# Editing a nanobody against a Lactobacillus mulieris PH domain-containing protein

Target, a PH domain-containing protein from Lactobacillus mulieris: MRNKLSIENNNLIVEPQGLDKLWSLKNKLVIPLKHIAGATLDNTILFDKKGLRSPGTAALGYYAGSFHLNNEINFYNARKGSDIIVIQLKEEHYNRLILEIDNPRQWIDKLNNI

Starting nanobody, numbered sequentially rather than by an antibody scheme: QVQLVESGGGLVQAGGSLRLSCAASGYISDTYGFGWFRQAPGKEREGVAAMDDSRGTTLYADSVKGRFTISRDKGKNTVYLQMDSLKPEDTATYYCAAFDLESDSDGGFQWGQGTQVTVSS

A model of the two together, with the target as the first chain:
């Protein structure tokens, strides 16, 4: 498990695990559910070069932290070859969250039906 | 609380080596992770290397892999960054960081004040 997701008080809580907290410089993110525009499964998004144009390159296909592209800021904590959820946000500092998680289809269903 | 003090920076020619030290004072448990970050003028702070002694894991940025090595001496309570085959693009202020990886609070990233590394061509 690279990221722990939970829902508390109408907020999505995103918690990077272990060294990912240090590498991403985030203990947790707290996102109001009303600021979630949608979620999709995209196991190939890390091969998109647009997600690699921020400072701080990843090691061995792992990407963590804030990445800036075309006036968008996206948060990554995911490894190539894993199950990756993309959460589209509105009214937040981050435009998208790109996260490796357990049970991604369960979370996609939950986040798309709020 | 934990205090971190970096040392070992300086001016070095390209192809040269430096060893940075990060001395930690205060109590550090086995649940802490350690890392080195750097920031060049006009750029964002970026991760360079990180380690978790209890799990035996390390991470390196692609730009430094094979040239830099993070290590720790528990007896001296010190984290090191061995930097070999230095390039001018490695020029930056280098910061040591520590964090209790089992903390459930938002605070607690500990940072040193930084040490300057300048690599001349």
């Amino acid at each position: 498990m690279r990221n722990k997701l939970s829902i508390e008080n109408n907020n999505l809580i995103v918690e990077p695990q272990g060294l990912d907290k240090l590498w991403s410089l985030k203990n947790k993110l707290v996102i109001p559910l009303k600021h979630i525009a949608g979620a999709t499964l995209d196991n190939t998004i890390l091969f998109d070069k647009k997600g690699l144009r921020s400072p701080g390159t990843a090691a061995l296909g792992y990407y963590a932290g804030s990445f800036h592209l075309n006036n968008e800021i996206n948060f990554y904590n995911a490894r190539k070859g894993s199950d990756i959820i993309v959460i589209q946000l509105k009214e937040e500092h981050y435009n998208r969250l790109i996260l490796e998680i357990d049970n991604p289809r369960q979370w996609i269903d939950k986040l798309n039906n709020i | 609380q934990v205090q971190l003090v970096e040392s070992g920076g300086g001016l070095v020619q390209a192809g040269g080596s430096l060893r940075l030290s990060c001395a930690a004072s205060g109590y550090i448990s086995d649940t802490y992770g350690f890392g080195w970050f750097r920031q060049a003028p006009g750029k964002e702070r970026e991760g360079v290397a990180a380690m978790d002694d209890s799990r035996g894991t390390t991470l390196y940025a692609d730009s430094v892999k094979g040239r830099f090595t993070i290590s720790r001496d528990k007896g001296k309570n010190t984290v090191y960054l061995q930097m070999d085959s230095l390039k001018p693009e490695d020029t930056a202020t280098y910061y040591c960081a520590a964090f209790d990886l089992e903390s459930d609070s938002d605070g607690g990233f500990q940072w040193g004040q930084g040490t300057q590394v300048t690599v001349s061509s």

All structures and binding outcomes here are computed predictions, with no experiment behind them.

## Around the target's Leu19, Leu22 and Trp23

If the edit of phenylalanine 109 to methionine goes ahead, the parent sequence is predicted to remain the better binder. In CDR3, Phe109 rests against the target's Lys21, Leu22 and Leu25, whereas the methionine candidate finds no reliable docking position. A flexible chain may be a poor substitute for a broad, rigid ring here.

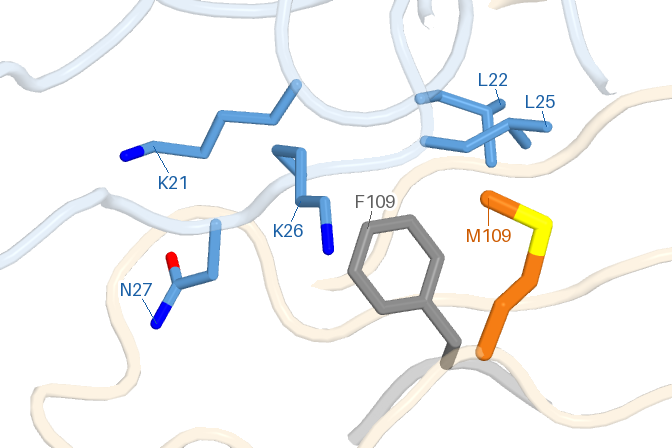
Phenylalanine 109 to methionine near the target's Lys21, Leu22 and Leu25, with the old side chain gray, the new one orange and target residues blue. These views use one predicted model apiece and draw its polar contacts as dashes; the text counts only contacts that most of the models share.

Alanine 50 to proline, placed in the parent sequence, shifts predicted binding unfavorably. The small CDR2 alanine sits against the target's Leu19 and Trp23, and with proline the complex cannot be modelled with confidence. Proline restricts the backbone and removes its amide hydrogen, which could distort this part of the nanobody.

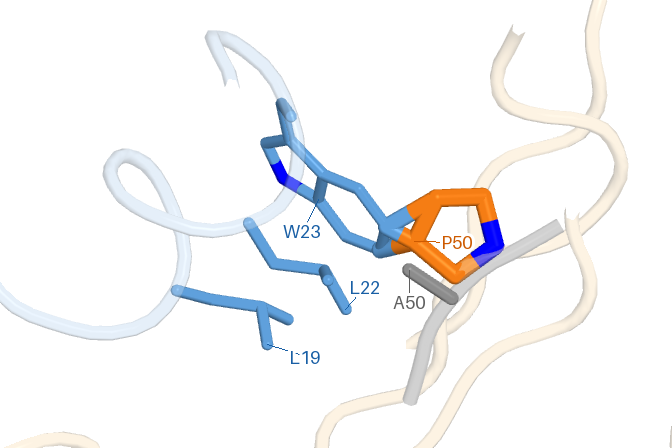
Alanine 50 to proline beside the target's Leu19, Leu22 and Trp23.

The aspartate 52 to valine candidate is a weaker predicted binder than the parent sequence. Asp52, in CDR2, touches the target's Leu19, so a hydrophobic replacement might seem suitable, yet no dependable binding arrangement emerges. The loop may need a polar group here, or may not accommodate valine's branching.

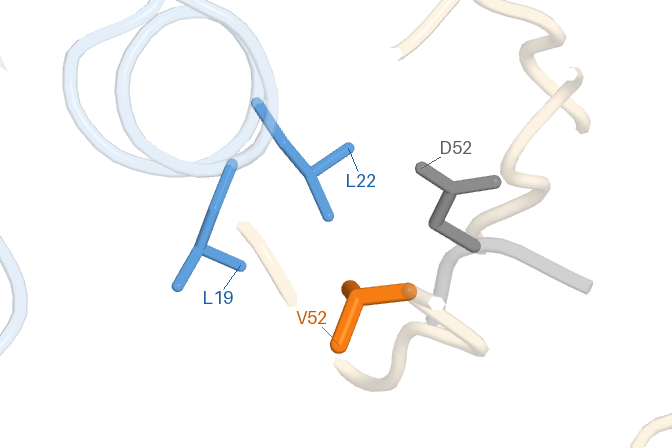
Aspartate 52 to valine near the target's Leu19 and Leu22.

With leucine 101 changed to methionine, the parent sequence is roughly matched in predicted binding. Both side chains reach from CDR3 to the target's Gly18 and Leu19, although the binder's Phe99 loses contact with the target's Asn27. Similar size and hydrophobicity probably make the two interchangeable, and the leucine stays.

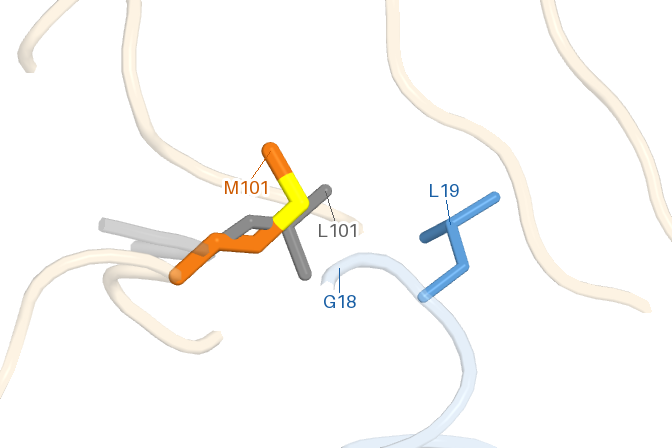
Leucine 101 to methionine beside the target's Gly18 and Leu19.

Introducing glycine 33 to aspartate moves predicted binding in the wrong direction. This CDR1 glycine only grazes the target's Leu19 and Leu22, and the candidate has no convincing bound structure. A carboxylate beside these leucines is probably both crowded and poorly solvated.

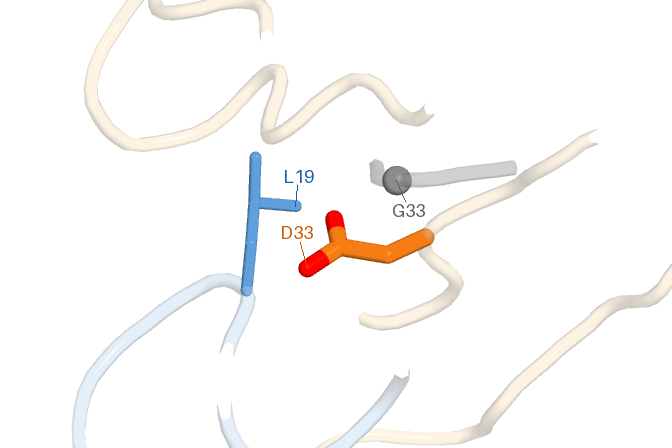
Glycine 33 to aspartate near the target's Leu19.

The leucine 59 to valine candidate is expected to bind more weakly than the parent sequence. Leu59 extends from CDR2 to the target's Trp23 and Tyr62, while the placement of the valine candidate is uncertain. The shorter side chain may fall short of the aromatic surface.

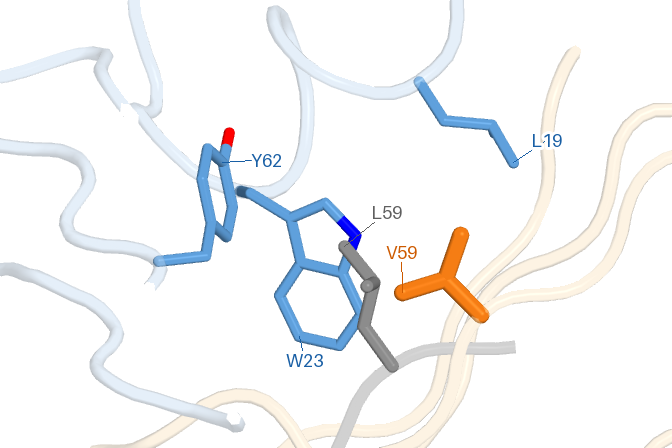
Leucine 59 to valine near the target's Leu19, Trp23 and Tyr62.

If aspartate 52 to glutamate and leucine 59 to glutamine go ahead together, the parent sequence is predicted to be outperformed by a wide margin. Glu52 keeps the contact with the target's Leu19. Gln59 gives up the target's Tyr62, but lies against Leu19 and Trp23 and hydrogen-bonds to the tryptophan.

Elsewhere, the binder's Glu44 meets the target's Arg53, and the target's Leu19 gains the binder's Thr57 while losing its Leu101. Glutamine's combination of reach and a polar tip plausibly suits tryptophan, though this candidate alone cannot separate the edits. Both are carried into the new parent sequence.

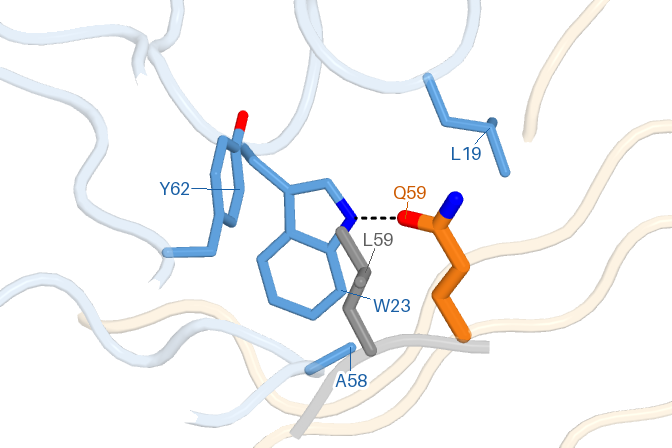
Leucine 59 to glutamine among the target's Leu19, Trp23, Ala58 and Tyr62.

## CDR3 and the target's Lys21 to Lys28

Phenylalanine 99 to threonine, placed in the parent sequence, shifts predicted binding favorably. The ring lay against the target's Lys21 and Asn27, whereas threonine touches Leu22 and hydrogen-bonds to Asn27. The binder's Ala50 also reaches the target's Leu22, and its Phe109 reaches Asn27. A smaller, polar residue seems to let the surfaces settle together, and the edit is kept.

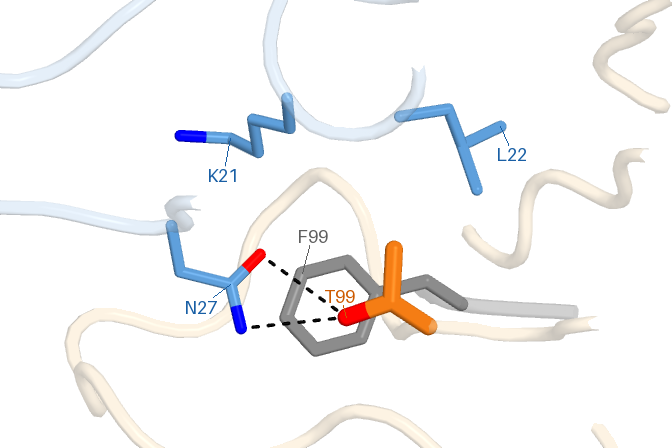
Phenylalanine 99 to threonine beside the target's Lys21, Leu22 and Asn27.

The candidate combining aspartate 104 to glutamate with glycine 107 to valine is about level with the parent sequence in predicted binding. Position 104 keeps its backbone hydrogen bond to the target's Lys28, a bond that need not depend on side-chain length. Valine, like glycine, only brushes the target's Asn27. Neither edit is retained.

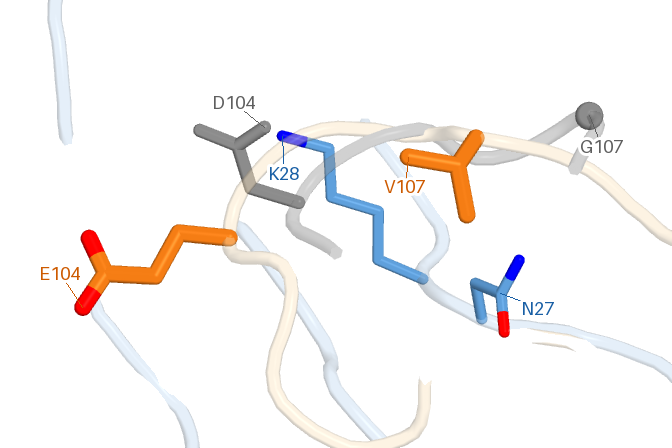
Aspartate 104 to glutamate and glycine 107 to valine near the target's Asn27 and Lys28.

If glycine 108 becomes aspartate, the candidate is expected to roughly match the parent sequence. Either residue makes only marginal contact with the target's Asn27, so the added charge appears to find no partner. Glycine remains.

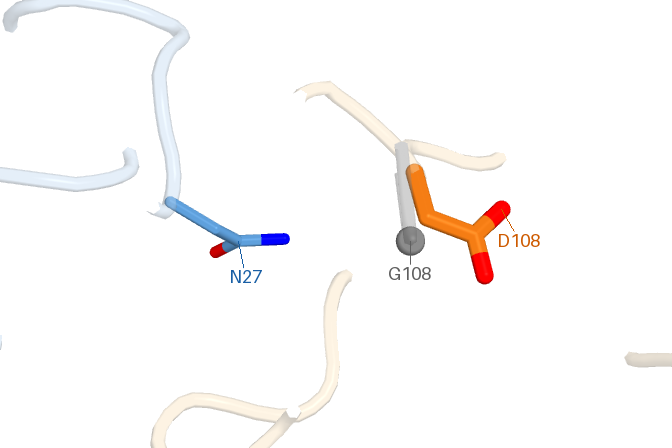
Glycine 108 to aspartate near the target's Asn27.

Serine 105 to alanine leaves predicted binding about where it was. The serine's backbone hydrogen bond to the target's Asn27 disappears, as does a bond from the binder's Asp62 to the backbone of the target's Leu60. Alanine makes no persistent contact, and the contacts do not explain why these losses cost so little. The parent sequence keeps serine.

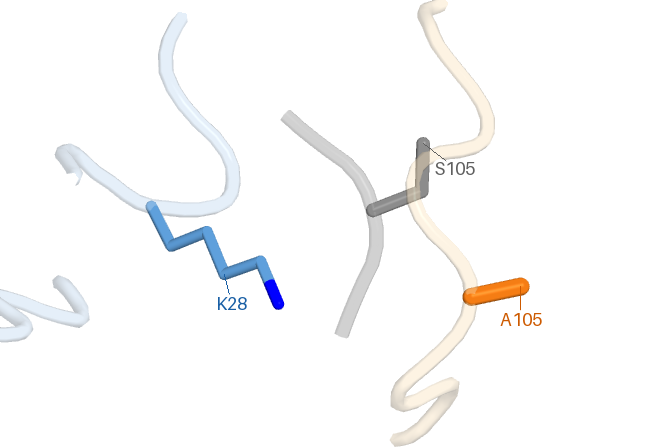
Serine 105 to alanine near the target's Lys28.

The leucine 101 to serine candidate is a weaker predicted binder than the parent sequence. Leucine now lies against the target's Gly18 and Lys21, and serine retains only Lys21. The binder's Asp104 trades its backbone hydrogen bond to the target's Lys28 for a salt bridge, and its Phe109 loses the target's Asn27. Since methionine was tolerated, position 101 appears to need nonpolar bulk, and leucine is retained.

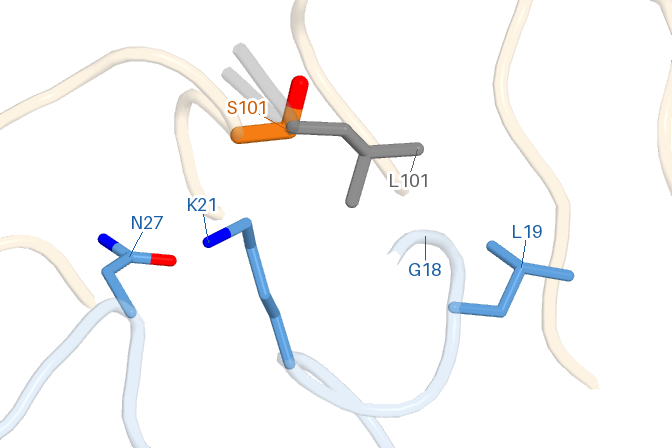
Leucine 101 to serine among the target's Gly18, Leu19, Lys21 and Asn27.

If glycine 107 to proline goes ahead, the parent sequence is predicted to be outperformed. Proline sits against the target's Asn27, which glycine scarcely reached, and the backbone of the binder's Gly108 gains a hydrogen bond to the same asparagine. Valine brought no such gain in its paired candidate, so the benefit may come from proline shaping the loop rather than from bulk alone. Pro107 joins the parent sequence.

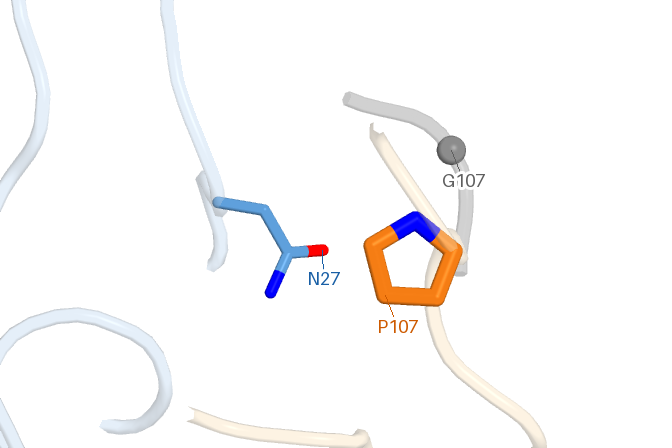
Glycine 107 to proline beside the target's Asn27, with the old binder laid onto the new pose.

## CDR1 and CDR2

Threonine 31 to serine, placed in the parent sequence, leaves predicted binding essentially unchanged. Neither residue at this CDR1 position stays in touch with the target, so losing a methyl group probably matters little. The edit is not adopted.

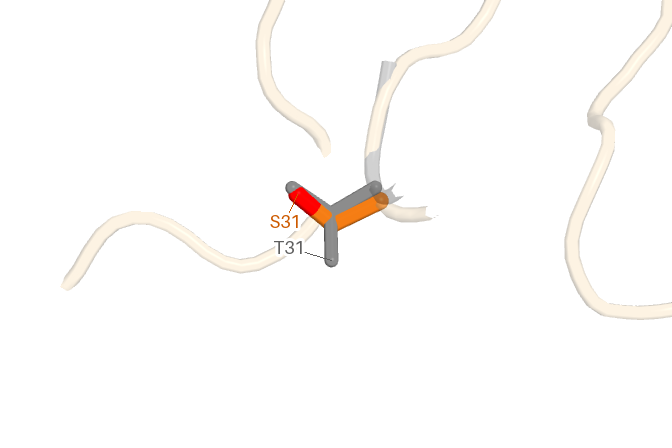
Threonine 31 to serine, with no target residue close enough to be drawn.

The glutamate 52 to aspartate candidate is hardly different from the parent sequence in predicted binding. This restores the starting residue, and both acids touch the target's Leu19. The result suggests that Gln59 supplied most of the large gain when positions 52 and 59 changed together. Glu52 stays in place.

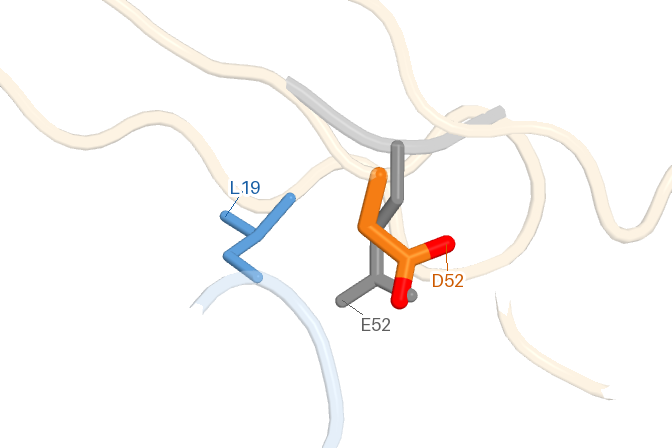
Glutamate 52 to aspartate beside the target's Leu19.

## CDR3 along the target's Leu25 to Lys28 loop

If serine 105 to aspartate and phenylalanine 109 to tyrosine go ahead together, the parent sequence is predicted to remain the better binder. Ser105 only skims the target's Lys28, and aspartate holds no lasting contact. Tyr109 preserves the ring's packing against the target's Lys21, Leu22, Leu25, Lys26 and Asn27. It also adds hydrogen bonds to the backbones of Lys21, Lys26 and Asn27, and a further bond to Asn27.

These added contacts do not explain the decline. Burying a hydroxyl may cost more than its bonds repay, or the new charge may disturb CDR3, but neither edit is tested alone. Both are dropped.

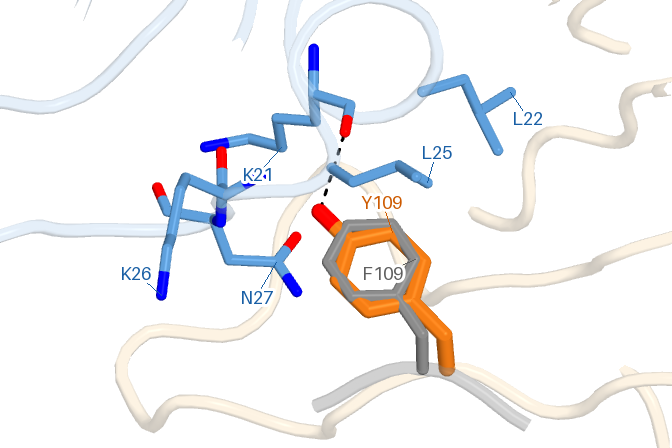
Phenylalanine 109 to tyrosine among the target's Lys21, Leu22, Leu25, Lys26 and Asn27.

## The whole interface

The best design overall carries aspartate 52 to glutamate, leucine 59 to glutamine, phenylalanine 99 to threonine and glycine 107 to proline. It is predicted to bind far better than the starting nanobody, with moderate confidence in the modelled interface.

Final sequence: QVQLVESGGGLVQAGGSLRLSCAASGYISDTYGFGWFRQAPGKEREGVAAMEDSRGTTQYADSVKGRFTISRDKGKNTVYLQMDSLKPEDTATYYCAATDLESDSDPGFQWGQGTQVTVSS

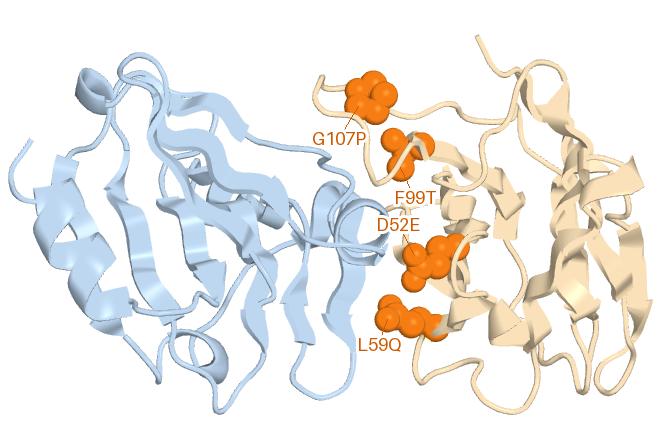
The whole final complex, with the target pale blue, the binder pale orange and side chains that differ from the start shown as orange spheres.

The predictions favor a binder that covers the target's hydrophobic Leu19, Leu22, Trp23 and Leu25 and offers polar partners to Trp23 and Asn27. The binder's Phe109 provides a broad aromatic contact, supported by the framework residues Phe37 and Trp111, which are never varied. Small residues suit binder positions 33 and 50, either acid suits 52, and leucine or methionine suits 101.

For the polar contacts, the predictions favor the binder's Gln59 against the target's Trp23 and its Thr99 against Asn27. Proline at binder position 107 appears to help the neighboring backbone bond to that same asparagine. The substitutions tried at binder positions 31, 104 and 108, and alanine at 105, make little predicted difference.

The predictions disfavor aspartate at binder position 33, proline at 50, valine at 52 or 59, serine at 101 and methionine at 109. They also weigh against pairing Asp105 with Tyr109, despite the extra hydrogen bonds.